Student: The target is a subunit of an SCF E3 ubiquitin ligase from a basidiomycete fungus, and the binder is a 94-residue helical minibinder.

Target sequence: MVLLTTSDNEHFTVDRDVAERSVLIKQMIEDIGETDQPIPLPNVSSSVLTKVLEYCSHHRHDPPVPADDTDEMRRRATDISEWDAKFIQVDQEMLFEIILAANYLDIKSLLDIGCKTVYV

Starting binder: DNEFKKILKEAEELLKELKKEAEENPDDKKKNAEIRAIAAEIYMKVNEAFLEYLREVRKDAKKYDKEEVKKIIKREHKLMQKFKDLIMELVRSQ

Here is the predicted structure of the unmutated complex.
Amino acid sequence: MVLLTTSDNEHFTVDRDVAERSVLIKQMIEDIGETDQPIPLPNVSSSVLTKVLEYCSHHRHDPPVPADDTDEMRRRATDISEWDAKFIQVDQEMLFEIILAANYLDIKSLLDIGCKTVYV
Amino acid sequence: DNEFKKILKEAEELLKELKKEAEENPDDKKKNAEIRAIAAEIYMKVNEAFLEYLREVRKDAKKYDKEEVKKIIKREHKLMQKFKDLIMELVRSQ
Repeated sequence: MVLLTTSDNEHFTVDRDVAERSVLIKQMIEDIGETDQPIPLPNVSSSVLTKVLEYCSHHRHDPPVPADDTDEMRRRATDISEWDAKFIQVDQEMLFEIILAANYLDIKSLLDIGCKTVYV
Repeated sequence: DNEFKKILKEAEELLKELKKEAEENPDDKKKNAEIRAIAAEIYMKVNEAFLEYLREVRKDAKKYDKEEVKKIIKREHKLMQKFKDLIMELVRSQ
């Protein structure tokens, strides 16, 4: 279990495999080691983090995307599933917040979906 | 002063130009989508500078008073939150 705090001082207890879909959180856990201290997410609000964790929880069992992928692998990783399409049907404010959060947390697949939706 | 604050100030000026362009093209939905995309790119660059600055401050925390370092980090987070609010003002206006 990983403990997170948000910009509005809300606390989230998250399964480690879900939290580690964020490369930033994974690196912070590896750098700090196991601790009972919360990992601060100072520019992510609780409402936005709830949406981000919903995405990460749905995709918690997805295979890792290779760092040196082919164009075909990249296209498959960024294809929008039916669930992803419904998930990202949010107002422009929330969409932009998700994009900014995905960038900060380094969740590439979520960032790709959000950025595709902004351009459309 | 630090590089993050310098980059943040430059980004605020660019955002002012984007806001003017949005006001000049209120009914052009394609142009406004491009403006939001540029705003997202500006945020991403500022956020990279912010995170790099935080990493530098955390290195010093290993050698110095952790409570003072926490206060510095909290102060810098408030600057980043204010910038995010400016970005969201543009997004909300469209």

What is the site like?

Tutor: It is largely helical, with the target's hydrophobic F96, L100 and L111 alongside its polar Q92, E93, E97 and N103, and a loop carrying P42 and N43. The binder meets it with helices 2 and 3. All structures and binding outcomes here are computed, not measured.

Student: What is the net effect on binding of A39F+V91Y?

Tutor: A predicted net loss, so we keep the starting design. Binder V91 on helix 3 rests against target F96, which A39 on helix 2 only grazes. The variant has no reliable pose. Two added rings may crowd F96, but either could be responsible.

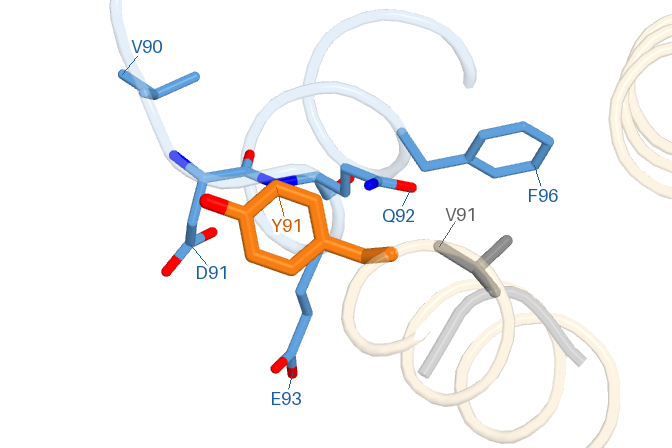
V91Y overlaid on the earlier pose near target Q92, E93 and F96, with the old side chain gray, the new one orange and target residues blue. Throughout, dashed lines are the polar contacts of just the one model drawn; some don't hold up in repeat predictions, and the text doesn't count them.

Student: Is binding diminished in the R36T+M44S variant?

Tutor: Yes, it is predicted to be. On helix 2, R36 hydrogen-bonds to target Q92, and M44 lies against target N103 and L111. The shorter, polar replacements probably cannot reach as far, and no clear binding mode emerges.

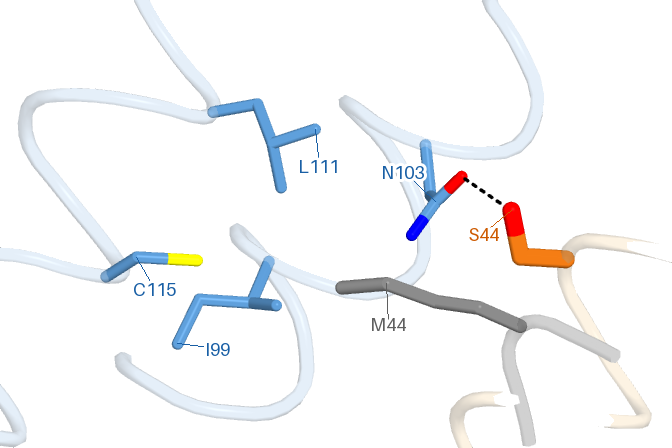
M44S beside target I99, N103, L111 and C115.

Student: Tell me if Q81M+K84N compromises binding.

Tutor: Yes, modelled binding is compromised. On helix 3, Q81 and K84 hydrogen-bond to the backbone of target P42 and N43, respectively. K84 also touches target L100 and forms a salt bridge with E97. The placement becomes uncertain, perhaps because methionine cannot donate that hydrogen bond and asparagine lacks the charge.

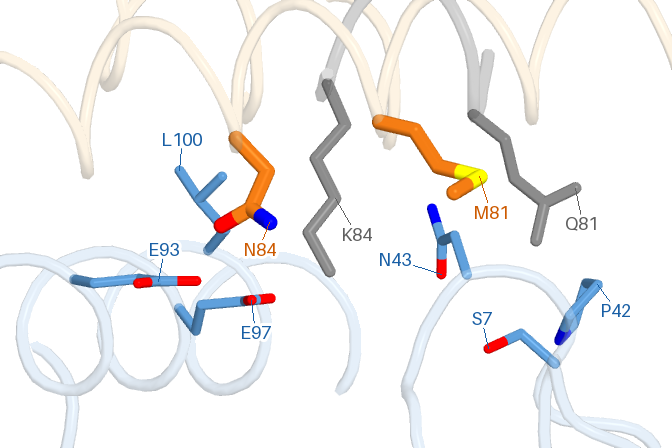
Q81M+K84N overlaid on the earlier pose near target P42, N43, E97 and L100.

Student: Would M44F be a step backward?

Tutor: No, a predicted step forward, and it becomes the working design. Phenylalanine keeps methionine's contacts with target N103 and L111 and adds I99 and C115, suggesting that a broad ring fills this mostly hydrophobic patch better. Elsewhere, binder K70 meets target I32, and binder H77 hydrogen-bonds to target Y104.

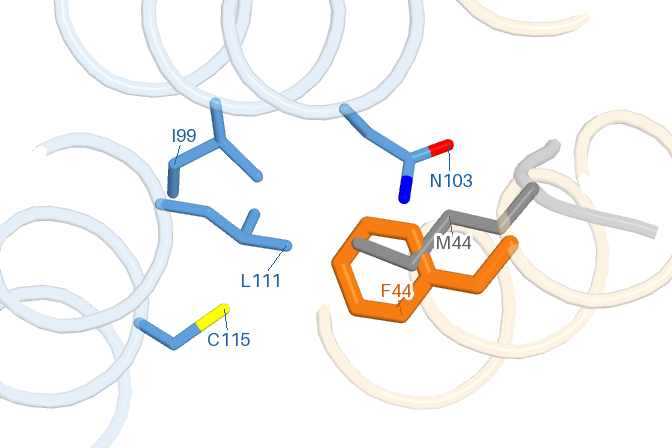
M44F among target I99, N103, L111 and C115.

Student: What does Y43K+Q81K do to binding overall?

Tutor: It brings a large predicted loss. Y43 on helix 2 lies against target L100 and N103, while Q81 touches and hydrogen-bonds to target P42. There is no dependable pose afterward. Flexible, charged lysine may be a poor substitute for a ring beside leucine, though the swaps aren't separated.

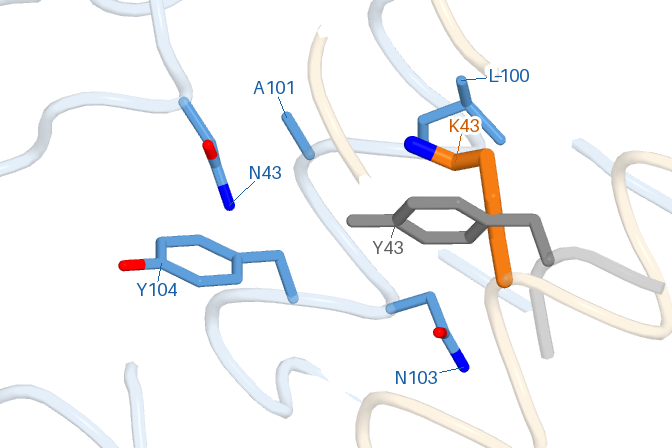
Y43K overlaid on the earlier pose near target L100, N103 and Y104.

Student: Does R36W+Y43F diminish binding?

Tutor: Yes, sharply, in the prediction. Here R36 only brushes target Q92 and F96, while Y43 sits against target L100 and N103. The variant cannot be placed with confidence. Tryptophan's bulk or the loss of tyrosine's hydroxyl could matter, but the contacts don't settle it.

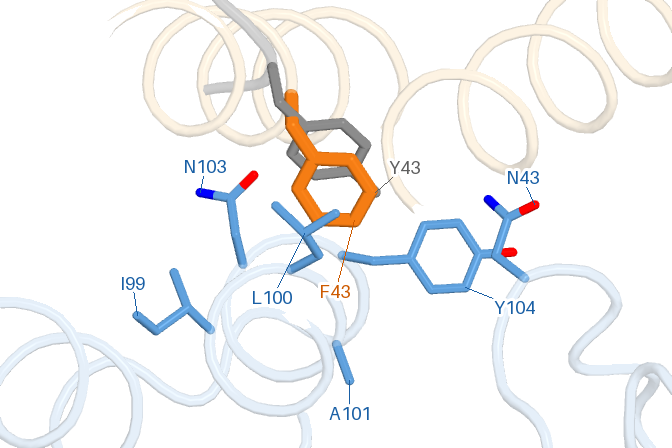
Y43F overlaid on the earlier pose near target L100, N103 and Y104.

Student: Tell me whether A40L+I87V compromises binding.

Tutor: It doesn't; predicted binding strengthens, and both swaps join the working design. On helix 2, leucine keeps alanine's contact with target F96 and also reaches I99. On helix 3, position 87 shifts from target F96 to L100. Binder R36 now leans on F96, and binder M88 on L100. Growing one side chain while trimming another may improve the hydrophobic fit.

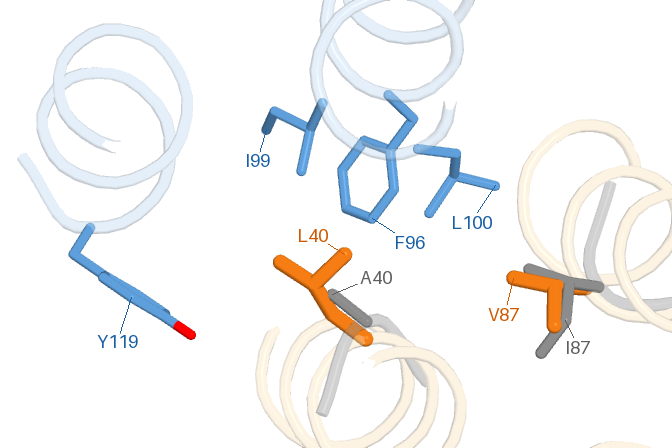
A40L+I87V beside target F96, I99 and L100.

Student: Is L40I+Q81A a step backward?

Tutor: Yes, computed binding worsens. Isoleucine retains target F96 but loses I99, and binder R36 lets go of target Q92. Alanine touches target P42 and N43 as glutamine did, and binder K84 gains contact with N43. Isoleucine's branching near the backbone may suit position 40 less well.

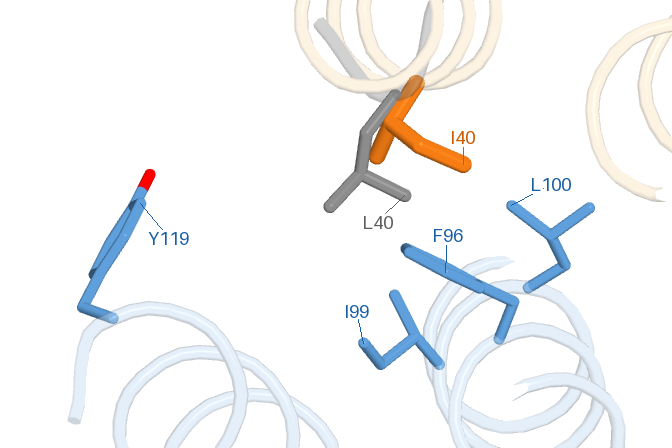
L40I near target F96, I99 and L100.

Student: What is the net effect of Y43I+N47P?

Tutor: A large predicted loss. Y43 now hydrogen-bonds to target L100's backbone, and N47, also on helix 2, bonds to both the backbone and side chain of target N103. Neither replacement side chain can do that, and proline tends to disrupt helices, which may explain why no trustworthy pose appears.

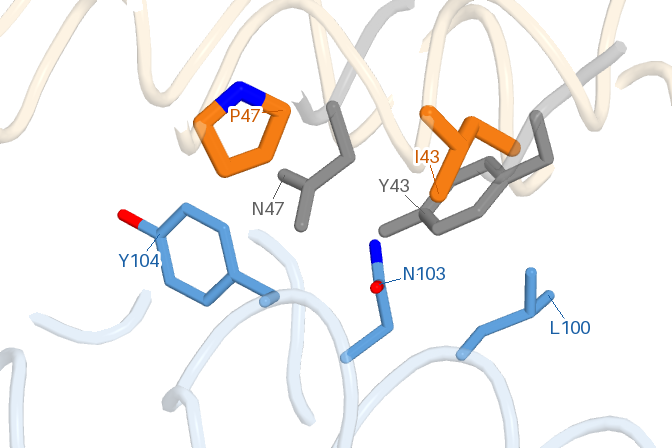
Y43I+N47P near target L100, N103 and Y104.

Student: Is binding diminished with K16R+Q81A?

Tutor: No, it is predicted to be enhanced, and we carry both forward. Position 16 on helix 1 has no lasting target contact with either residue, and A81 keeps glutamine's contacts with target P42 and N43. The contacts don't explain the gain. It does suggest that L40I was the trouble in the earlier pairing with Q81A.

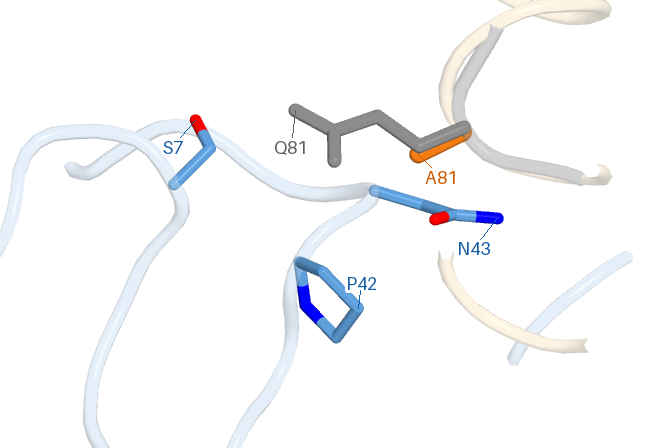
Q81A beside target P42 and N43.

Student: Tell me if R36W+N47Q compromises binding.

Tutor: Yes, modelled binding is badly compromised. Tryptophan still touches target Q92 and F96 but lacks arginine's hydrogen bond to Q92. The longer glutamine leaves target N103 for Y104, giving up asparagine's hydrogen bonds. Binder Y43 loses its bond to target L100's backbone, and binder F50 slips off Y104. New contacts from binder A37 and V91 apparently don't compensate.

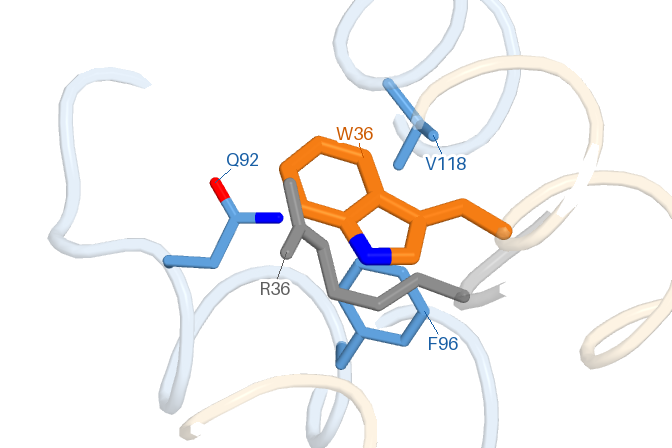
R36W beside target Q92 and F96.

Student: Would R36F+N47H set this binder back?

Tutor: Yes, a long way, by the prediction. Phenylalanine stays against target Q92 and F96 without the hydrogen bond. Histidine still bonds to target N103, but no longer to its backbone, and binder Y43 again loses its bond to target L100. I infer that this polar network needs asparagine's geometry, though position 36 changes too.

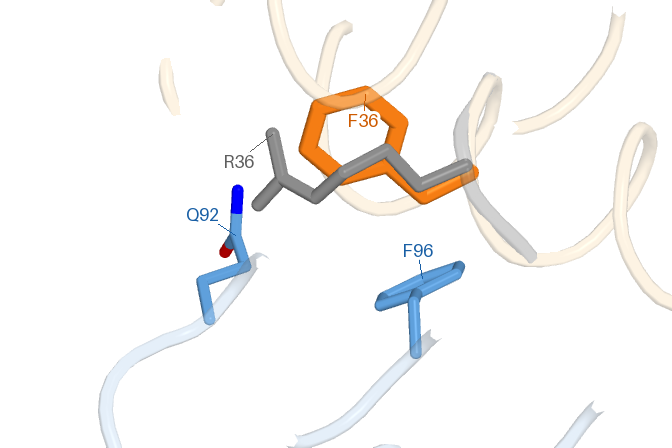
R36F beside target Q92 and F96.

Student: What is the net effect of A37L?

Tutor: A large predicted loss, due to this swap alone. A37 on helix 2 only skims target Y119, and leucine leaves the binder without a convincing pose. A faint contact need not mean spare room, and the larger side chain probably doesn't fit.

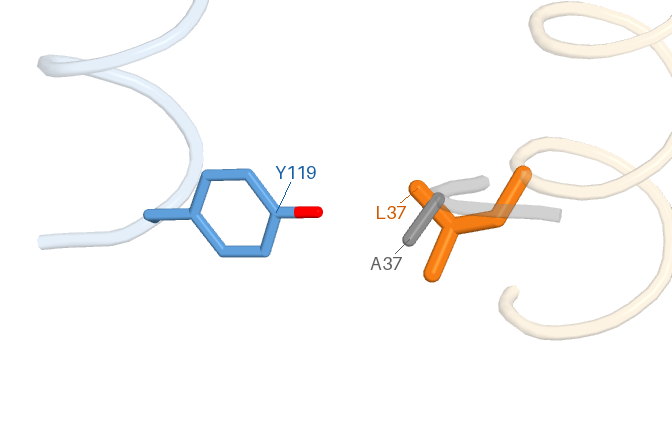
A37L near target Y119.

Student: Is binding diminished in A61R+I73L?

Tutor: No, computed binding is enhanced, and both enter the working design. Position 61 on helix 2 has no persistent target contact before or after. On helix 3, L73 reaches target D31, which isoleucine did not. That may extend the interface, but neither swap can claim the credit alone.

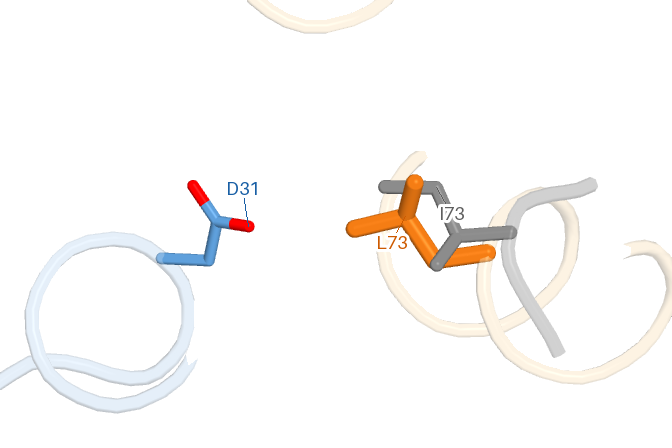
I73L beside target D31.

Student: Does K71A+M80L compromise binding?

Tutor: Yes, severely, as modelled. Both sit on helix 3. Position 71 makes no stable target contact either way, and leucine touches target Y104 as methionine did. Farther off, binder R36 loses target Q92 while V91 gains it, and binder L40 trades target F96 for L100. Branched leucine might nudge the binder out of position, but that is uncertain.

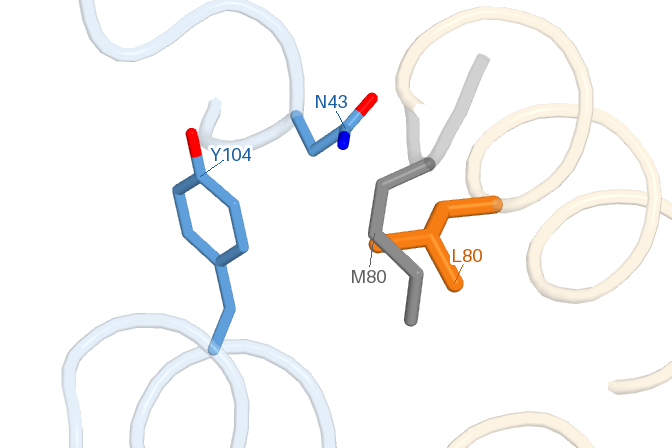
M80L near target N43 and Y104.

Student: Would L14E+K62G+K78L+V91I be a step backward?

Tutor: No, a predicted step forward, and all four are kept. Positions 14 on helix 1 and 62 on helix 2 remain without regular target contacts. On helix 3, L78 newly meets target P42, and I91 keeps valine's contact with target F96. Added hydrophobic contact may outweigh losing binder R36's hydrogen bond to target Q92 and binder M88's contact with target E93, though no swap is isolated.

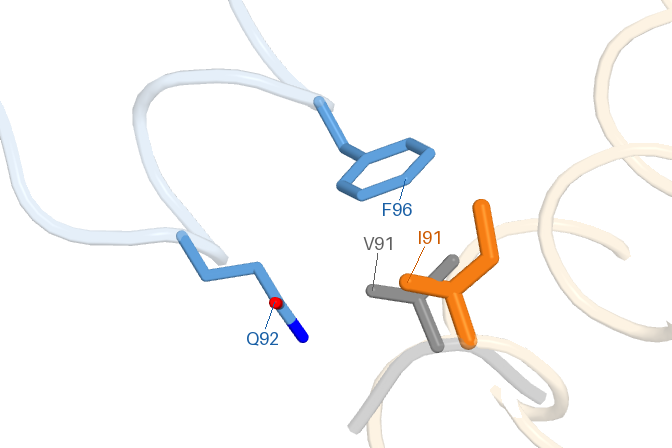
V91I near target Q92 and F96.

Student: Which design is best overall?

Tutor: That last variant, predicted to bind far better than the start, with a confidently modelled interface. It carries L14E+K16R+A40L+M44F+A61R+K62G+I73L+K78L+Q81A+I87V+V91I.

Final binder: DNEFKKILKEAEEELRELKKEAEENPDDKKKNAEIRAIALEIYFKVNEAFLEYLREVRKDRGKYDKEEVKKILKREHLLMAKFKDLVMELIRSQ

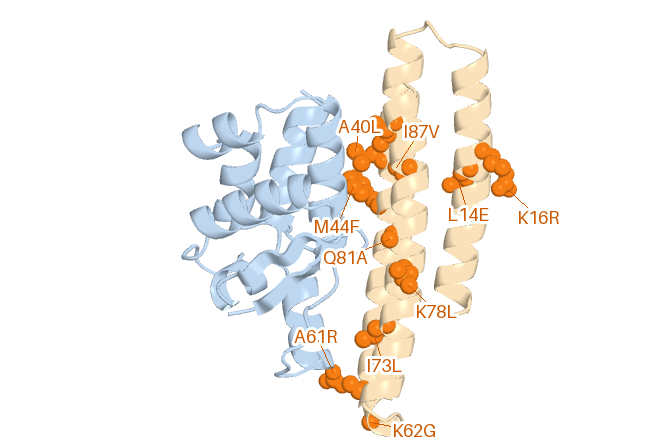
The final complex, with the target pale blue, the binder pale orange and side chains that differ from the start as orange spheres.

Student: So what does this target want from a binder?

Tutor: The predictions favor a close hydrophobic fit. The clearest case is an aromatic ring at binder 44, against target I99, L111 and C115. Aliphatic or methionine side chains at binder 40, 88 and 91 cover target F96, while leucine at 78 and alanine at 81 meet target P42.

They also favor precise polar partners: binder Y43 for target L100's backbone, N47 for target N103, and H77, beside M80, for target Y104. Positive charges answer the target's acids, with binder K84 and R92 at E97, R92 also at E93, and R58 and R61 at D31 in the final model.

They disfavor leucine in place of the small binder A37. With less certainty, since these swaps came in pairs, they argue against replacing binder R36, Y43, N47, M80 or K84, and against serine at 44, isoleucine at 40, or added rings at 39 and 91.